Side-chain replacements in a minibinder against monoamine oxidase

The starting design is a minibinder of 67 residues in three helices. Its target is monoamine oxidase, and the sequence used may represent just one domain.

Target sequence: MNTTGLYYEDVVLDEDRKSATRPVTPADIRAFCELTEDFHPLHTDAAYAQSRGFPGLIAHGLYGLALMEGLKTSLKLYENTSIASLGWDQVRFILPLLAGDVVHVVFRVTGKRLSSRAGRGVLTEDVRLVNQRGEIVIQAQHAALVLTRGPAGSD

Starting binder: VSLEQREADQQELEKLNEAIRNAKTPGEKAAASKRFLAFAEEILKRAGMTDEEIKARVAYDAKLLAQ

Predicted starting complex, target first:
């Protein structure tokens, strides 16, 4: 029977993986305002954003970070083997995320180590949100806890 | 937007970016950039942006591509 997720032992280090692209729409930005109550005029008022040197509305940096998690999850690499996200570190907002951008995630596992608790290991990932011009918009590190496979023939 | 459309858009963007990178003359780069902007405009329309928003965004993108 096939499993739908990679175990700790299956993970190859330093191999880039990509998500599908996703557009960032004005409707998405508005929805994130409503969800988080962050109605800063950069996200709601195109004229205001233009007065600050942007071509129009910009998305929240945290919406971009949320997409980094969601687009990775959509690949289902660790479906049924993921235990928990342990956190995001060194989050850098490098370029503005603009209404109309088309983004995808590029990420790689840069390290793995067994947890002190049996049956689990920690993966460390470099994660980048990349726009339609191939520019890095956000860069971060992510740590995830995943199941180990066990001695042999684990399902 | 369907996963199939998102994958198709990704492939088209990769092709368009490659054409810009591989341009041998300023004229070729300008032509490749124009094709990129035309496709980007299609994406902006599908995103539900207004004509005014699209115009501003295309002008901004064109400036960046010229750098």
């Amino acid at each position: 029977m096939n499993t739908t997720g990679l175990y700790y032992e299956d993970v190859v280090l330093d191999e880039d993986r990509k998500s599908a692209t996703r557009p960032v729409t004005p409707a998405d930005i508005r929805a994130f305002c409503e969800l988080t109550e962050d109605f800063h005029p950069l996200h709601t008022d195109a004229a205001y954003a233009q007065s600050r040197g942007f071509p129009g509305l910009i998305a929240h940096g945290l919406y971009g970070l949320a997409l980094m998690e969601g687009l990775k999850t959509s690949l289902k690499l660790y479906e049924n083997t993921s235990i928990a996200s342990l956190g995001w570190d060194q989050v850098r907002f490098i370029l503005p995320l603009l209404a109309g951008d088309v983004v995808h995630v590029v990420f790689r596992v840069t390290g793995k180590r067994l947890s002190s608790r049996a049956g689990r290991g920690v993966l460390t990932e470099d994660v980048r949100l990349v726009n339609q011009r191939g520019e890095i918009v956000i860069q971060a590190q992510h740590a995830a806890l995943v199941l180990t496979r066990g001695p042999a023939g684990s399902d | 937007v369907s996963l199939e459309q998102r994958e198709a858009d990704q492939q088209e963007l990769e092709k368009l970016n490659e054409a810009i990178r591989n341009a041998k003359t300023p004229g070729e780069k300008a032509a490749a950039s124009k094709r990129f902007l035309a496709f980007a405009e299609e994406i902006l329309k599908r995103a539900g942006m207004t004509d005014e928003e699209i115009k501003a965004r295309v002008a901004y993108d064109a400036k960046l591509l010229a750098q």

All structures and binding changes here come from computation, and none has been measured.

The binder's first helix lies along the target's Lys18, Thr21 and Arg22 and reaches Val102 and Gln132. The second helix and the loop after it cover target residues Thr25, Pro26, Ala99, Gly100, Val102, Gln132 and Arg133. The third rests against the target's Pro55 and Leu98, and forms salt bridges from binder Arg57 to target Asp101 and from binder Asp61 to target Arg133.

Each variant is made from the best design so far and compared with it. Replaced residues always belong to the binder.

1. Q: Met49, in the binder's loop, rests against the target's Pro26 and Ala99. Suppose Met49→Lys is introduced. What happens to predicted binding?
A: It probably weakens. The model cannot place this variant confidently. Lysine has a similar reach to methionine, but its charged tip is likely a poor partner for these nonpolar residues.

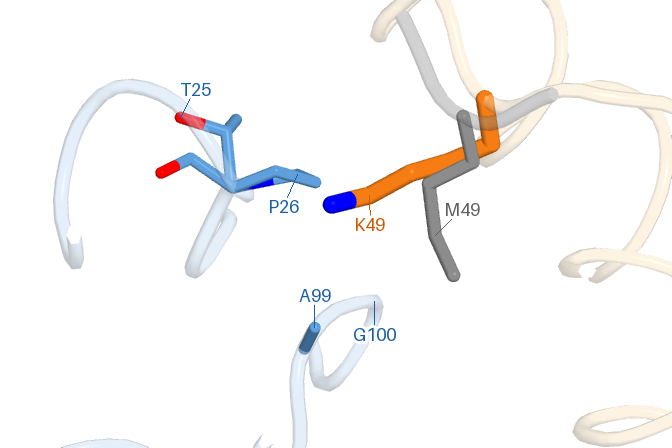
Met49→Lys overlaid on the earlier pose near Thr25, Pro26, Ala99 and Gly100, with the old side chain gray, the new one orange and target residues blue. Each close-up shows one of several predicted models, with close polar atoms joined by dashes; some don't hold up in repeat predictions, and the text doesn't count them.

2. Q: Leu44, in the second helix, lies against the target's Gly100. Which better describes the Leu44→Ile variant: a stronger predicted binder than the best design so far, or a weaker one?
A: A weaker one, with no reliable placement. Both side chains are hydrophobic and equal in size, so shape may matter: isoleucine branches nearer the backbone and may fit less well over the glycine.

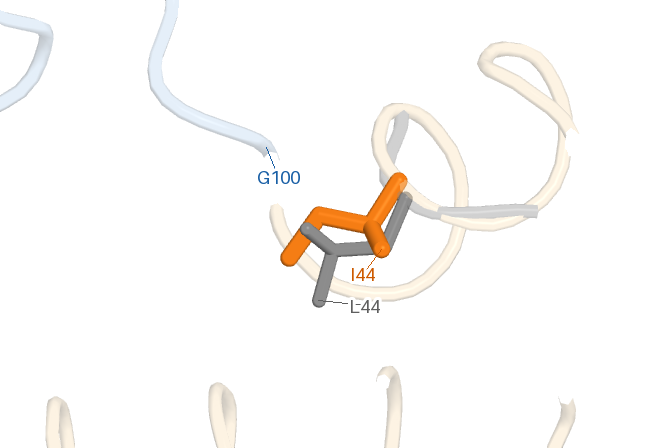
Leu44→Ile overlaid on the earlier pose beside target Gly100.

3. Q: Does Met49→Trp, at the contact with target Pro26 and Ala99, affect how the binder is predicted to bind?
A: It seems to: binding weakens, and the pose becomes uncertain. Tryptophan is largely nonpolar, but its rigid rings may not fit where a slender, flexible chain does.

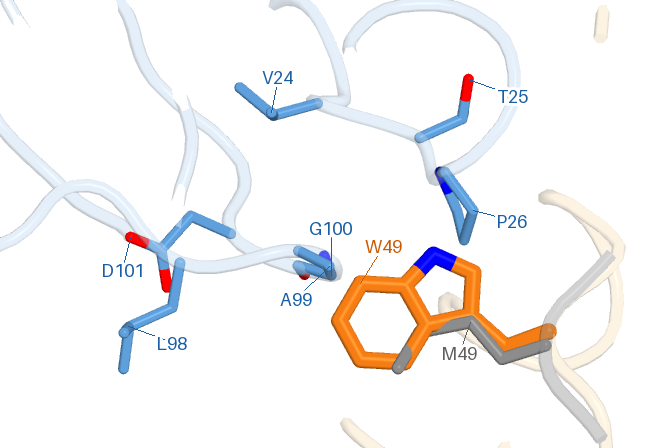
Met49→Trp overlaid on the earlier pose near target Val24 to Pro26 and Leu98 to Asp101.

4. Q: Arg57 and Tyr60 both touch the target's Pro55 and Leu98. Arg57 also hydrogen-bonds to the target's Ala99 backbone and pairs with Asp101, though it lies near the like-charged Arg133. Could Arg57→Ala/Tyr60→Pro tighten the hold?
A: No, a looser hold is predicted, without a dependable pose. Alanine cannot make arginine's polar contacts, while proline removes an aromatic surface and may distort the helix. Either could be responsible.

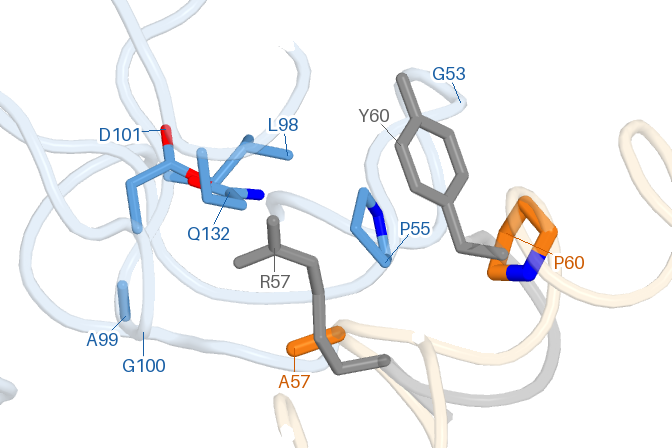
Arg57→Ala/Tyr60→Pro overlaid on the earlier pose near target Pro55, Leu98, Ala99 and Asp101.

5. Q: Ile43 touches the target's Val102, and Met49 its Pro26 and Ala99. Is the Ile43→Lys/Met49→Gln variant predicted to be the better binder?
A: No, it is predicted worse, and its position on the target is unresolved. Both replacements bring polar groups to nonpolar contacts, a plausible cost that cannot be divided between them.

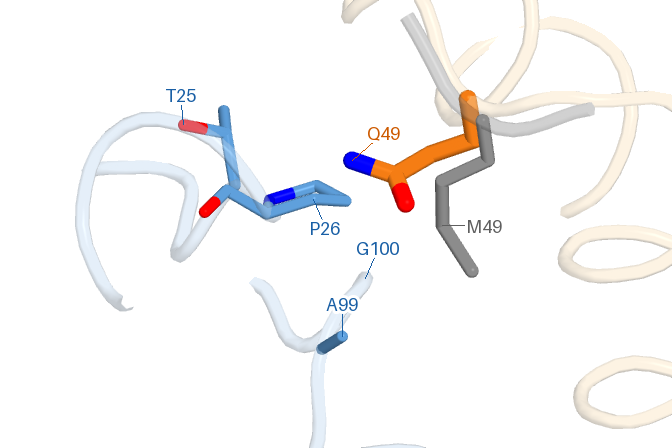
Met49→Gln overlaid on the earlier pose near target Thr25, Pro26, Ala99 and Gly100.

6. Q: Suppose Leu44→Asn is introduced where leucine covers the target's Gly100. What happens to predicted binding?
A: It probably weakens, and no trustworthy pose emerges. Asparagine branches where leucine does but is polar. Together with the isoleucine result, this suggests that both shape and hydrophobicity matter here.

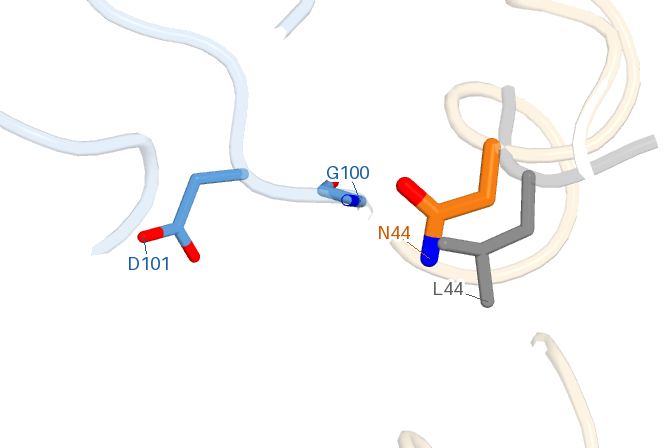
Leu44→Asn beside target Gly100 and Asp101.

7. Q: Val58, in the third helix, has no steady contact with the target. Is Val58→Leu expected to make a stronger binder or a weaker one?
A: A stronger one, and Leu58 is carried forward. It makes no steady target contact either, so contacts do not explain the gain. Leucine favors helices more than valine does and may steady this one.

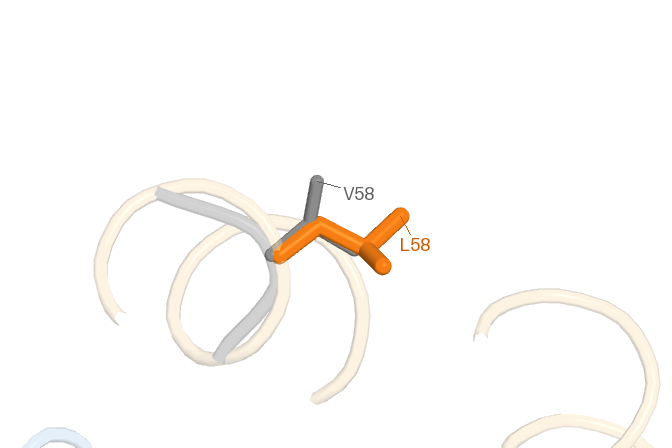
Val58→Leu, with no target residue close enough to be drawn.

8. Q: Arg6 touches and hydrogen-bonds with the target's Thr21, while Arg57 bonds to its Ala99 backbone and Asp101. Does Arg6→Phe/Arg57→Met affect predicted binding?
A: It seems to: binding weakens greatly, and the model finds no convincing placement. Neither new side chain can replace arginine's hydrogen bonding or charge, so two separate anchors may be lost at once.

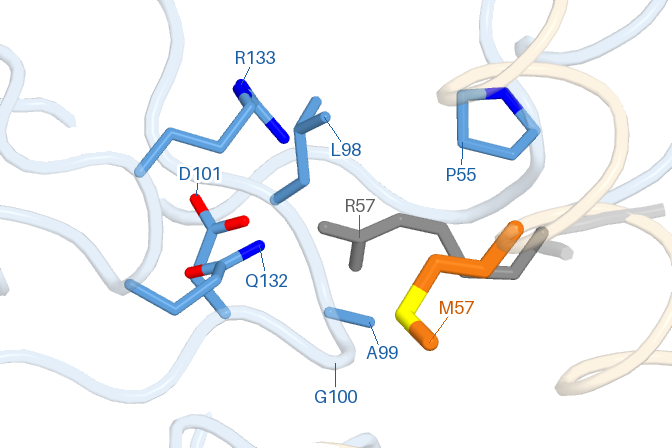
Arg57→Met near target Pro55, Leu98, Ala99, Asp101 and Arg133.

9. Q: Asp61 forms a salt bridge with the target's Arg133. Could Asp61→Tyr give a tighter hold?
A: No, a much looser hold is predicted, with the pose in doubt. Losing the negative charge is the likely cause, particularly since it may also offset the repulsion between binder Arg57 and target Arg133.

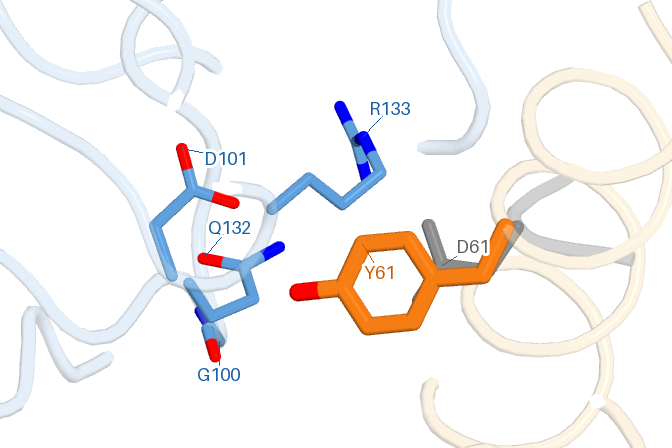
Asp61→Tyr overlaid on the earlier pose near target Gly100, Asp101, Gln132 and Arg133.

10. Q: Ala40, in the second helix, makes no consistent contact with the target. Is the Ala40→Tyr variant predicted to be the better binder?
A: Yes, far better, and Tyr40 is carried forward. It lies against the target's Val102 and Gln132 and hydrogen-bonds to Gln132 and the Gly100 backbone. Elsewhere, binder Asp61 gains a hydrogen bond to Gln132 and Leu64 meets Arg133, while Leu13 loses touch with Val102. The larger side chain probably fills space that alanine leaves empty.

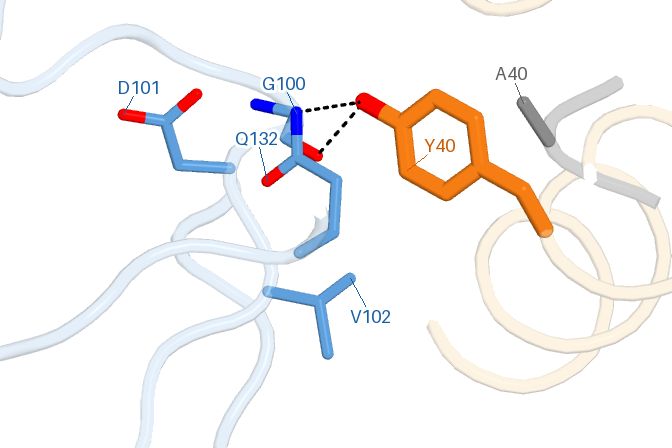
Ala40→Tyr beside target Gly100, Asp101, Val102 and Gln132.

11. Q: Leu3 only grazes the target's Ala20 and Ser74, and Glu53 its Pro26. Suppose Leu3→Ile/Glu53→Arg is introduced. What happens to predicted binding?
A: It probably weakens a great deal, leaving no reliable pose. Such faint contacts do not explain the drop, although the charge reversal or the added branching could disturb the binder itself.

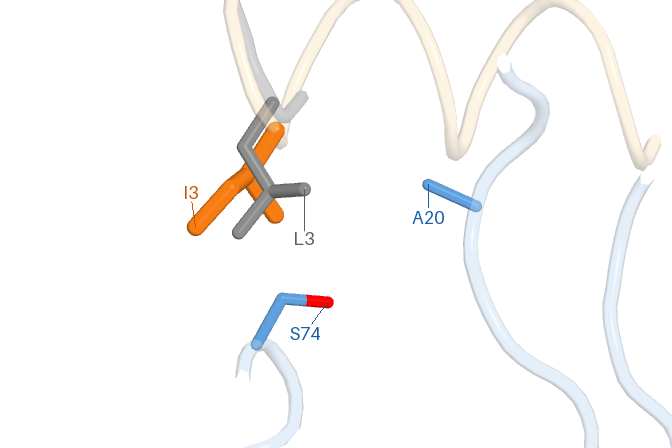
Leu3→Ile overlaid on the earlier pose near target Ala20 and Ser74.

12. Q: Tyr40 touches the target's Val102 and Gln132 and hydrogen-bonds to Gly100 and Gln132. Is Tyr40→Ile expected to make a stronger binder or a weaker one?
A: Neither; it is predicted to bind about equally, and Tyr40 stays. Ile40 keeps only the packing against Gln132, and Asp61 loses its hydrogen bond to that residue. However, binder Ile43, Glu53 and Arg57 gain packing with target Pro23, Pro26 and Asp101, respectively. Filling the space may matter more than tyrosine's hydrogen bonds, or the new contacts may compensate.

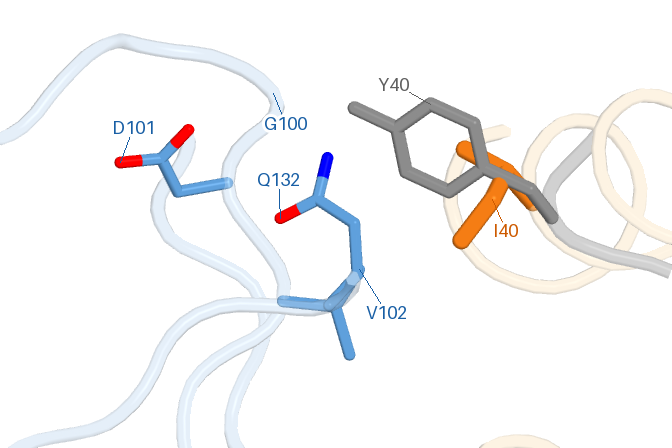
Tyr40→Ile beside target Gly100, Asp101, Val102 and Gln132.

13. Q: Glu53 brushes the target's Pro26, while Asp61 bonds with its Gln132 and Arg133. Does Glu53→Met/Asp61→Met affect predicted binding?
A: It seems to: binding weakens sharply, and the placement is uncertain. Methionine cannot supply Asp61's salt bridge, which fits the tyrosine result at that position, but the replacement at 53 may contribute too.

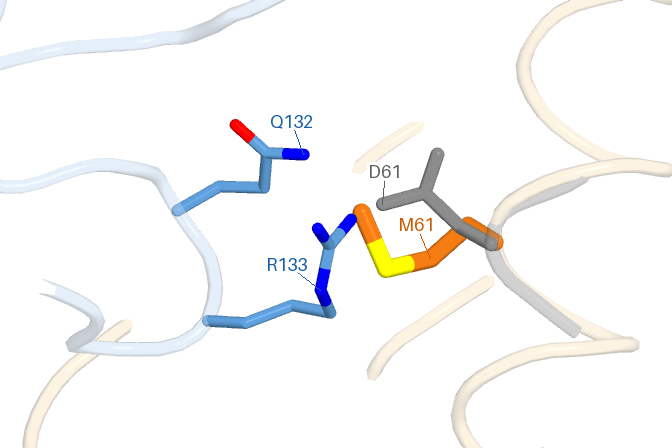
Asp61→Met overlaid on the earlier pose near target Gln132 and Arg133.

14. Q: Met49 now rests against the target's Pro26 and Gly100. Arg57 touches its Pro55 and Gly100 and still bonds to Ala99 and Asp101. Could Met49→Leu/Arg57→Lys tighten the hold?
A: No, the predicted hold is far looser, and the model settles on no pose. Both replacements preserve the general chemistry, but leucine is shorter than methionine and lysine lacks arginine's broad hydrogen-bonding head. Geometry at either site may be the cause.

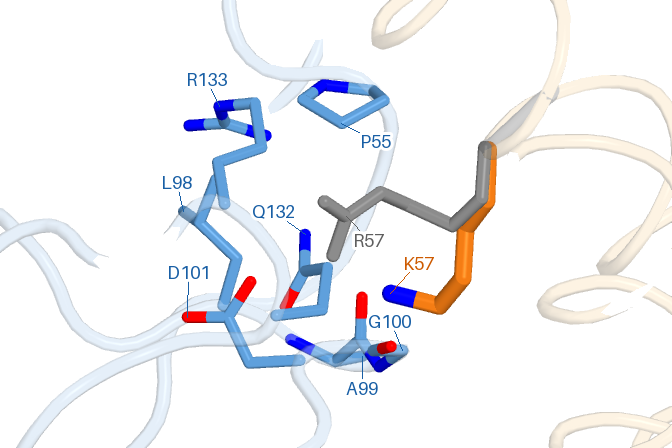
Arg57→Lys overlaid on the earlier pose near target Pro55, Ala99, Gly100 and Asp101.

15. Q: Leu13 leans on the target's Gln132, and Ala56 just reaches its Pro55. Is the Leu13→Ala/Ala56→Glu variant predicted to be the better binder?
A: No, far worse, and it cannot be placed with confidence. Alanine may leave a gap beside Gln132, while glutamate puts a charge near a nonpolar proline. The two effects cannot be separated.

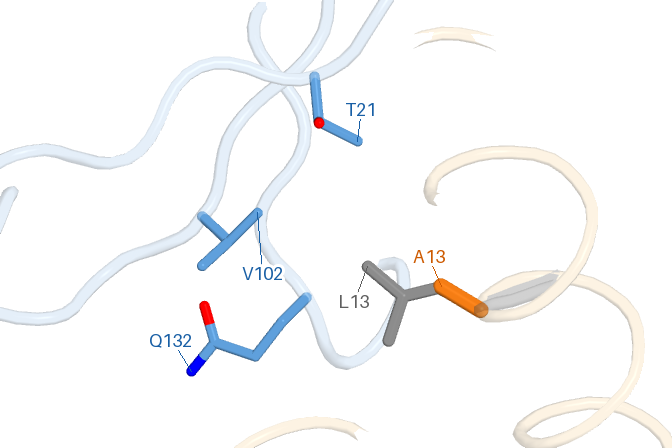
Leu13→Ala overlaid on the earlier pose near target Thr21, Val102 and Gln132.

16. Q: Suppose Arg57→His is introduced on its own, where arginine meets the target's Pro55, Ala99, Gly100 and Asp101. What happens to predicted binding?
A: It probably weakens greatly. His57 keeps the Ala99 backbone hydrogen bond and the Gly100 contact, but loses Pro55 and the Asp101 salt bridge. Binder Gln10 also loses a hydrogen bond to target His104. Escaping the like charge of Arg133 apparently does not make up for losing arginine's reach and charge.

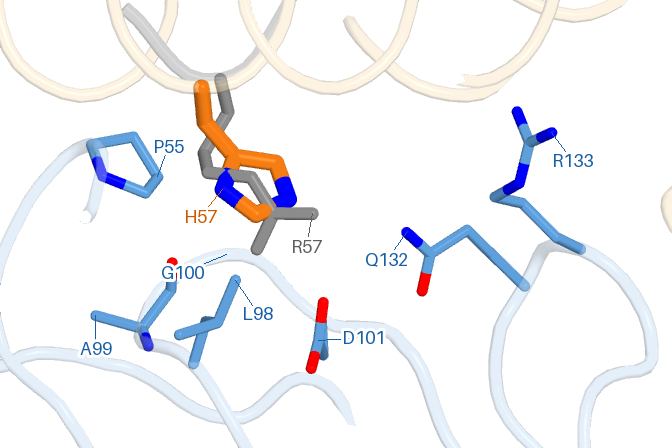
Arg57→His near target Pro55, Ala99, Gly100, Asp101 and Arg133.

17. Q: Glu53 lightly touches the target's Pro26, and Leu64 lies against its Arg133. Is Glu53→Gln/Leu64→Lys expected to make a stronger binder or a weaker one?
A: A stronger one, and both replacements are carried forward. Gln53 still grazes Pro26 and Lys64 still lies against Arg133, while binder Tyr40 loses its hydrogen bond to Gln132. These contacts do not explain the gain, and neither replacement can be credited alone.

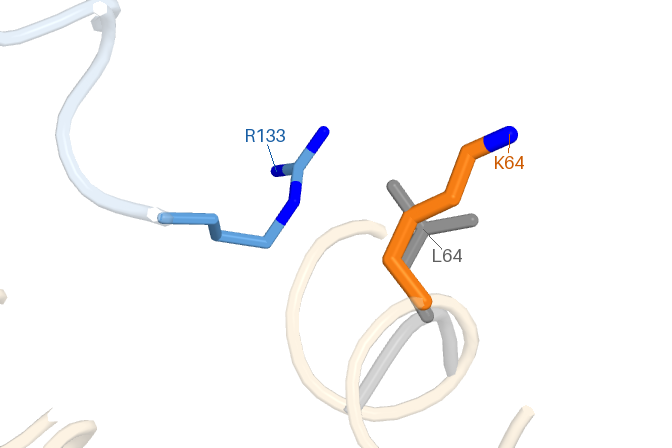
Leu64→Lys beside target Arg133.

18. Q: Ala47, late in the second helix, now sits against the target's Pro23. Does Ala47→Asn affect predicted binding?
A: It seems to: binding weakens greatly. Asn47 still touches Pro23 but gains no hydrogen bond. A larger, polar group probably suits this close contact poorly, and asparagine also favors helices less than alanine does.

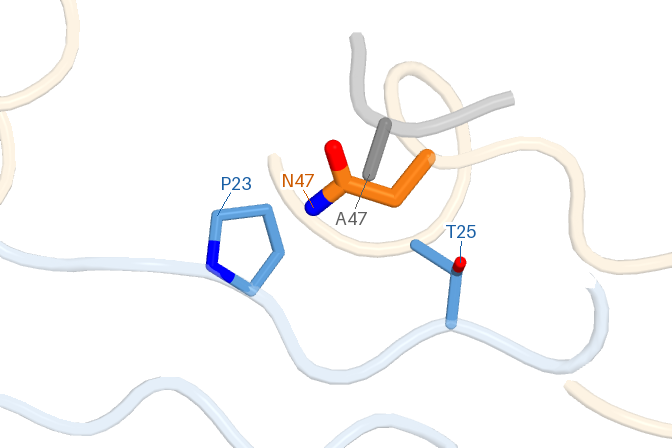
Ala47→Asn beside target Pro23 and Thr25.

The best design overall carries Ala40→Tyr/Glu53→Gln/Val58→Leu/Leu64→Lys. It is predicted to bind far better than the starting design, with a confidently modelled interface.

Final binder: VSLEQREADQQELEKLNEAIRNAKTPGEKAAASKRFLAFYEEILKRAGMTDEQIKARLAYDAKKLAQ

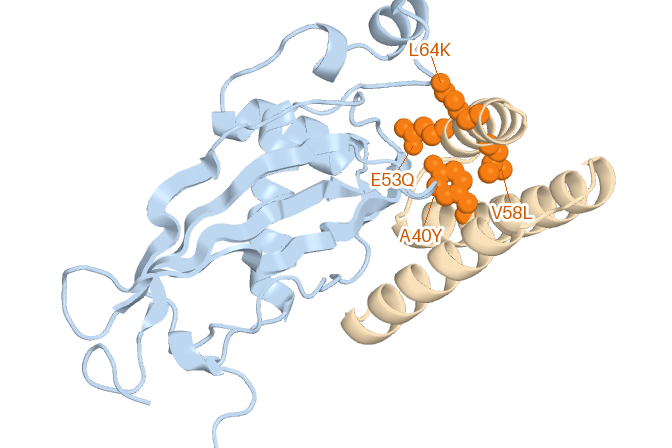
The final complex, with the target pale blue, the binder pale orange and side chains that differ from the start as orange spheres.

The predictions favor a binder that covers the target's stretch from Leu98 to Val102 together with Gln132 and Arg133. They favor arginine at binder position 57, reaching Asp101 and the Ala99 backbone, and aspartate at 61, meeting Arg133 and Gln132. Position 40 benefits from a larger side chain than alanine against Gln132, with tyrosine and isoleucine doing about equally well.

The nonpolar contacts appear sensitive to shape: the predictions favor leucine at 44 over target Gly100, flexible methionine at 49 against Pro26, and small alanine at 47 against Pro23. Binder Arg6, Leu13, Ile43 and Tyr60 also contact the target, though they are replaced only in pairs and their individual importance is uncertain. Leucine at 58 and the pair Gln53 and Lys64 are favored without evident new contacts.

The changes to avoid, on these predictions, are removing either salt bridge at 57 or 61, putting polar groups at 44, 47 or 49, and assuming that any hydrophobic side chain can stand in for another.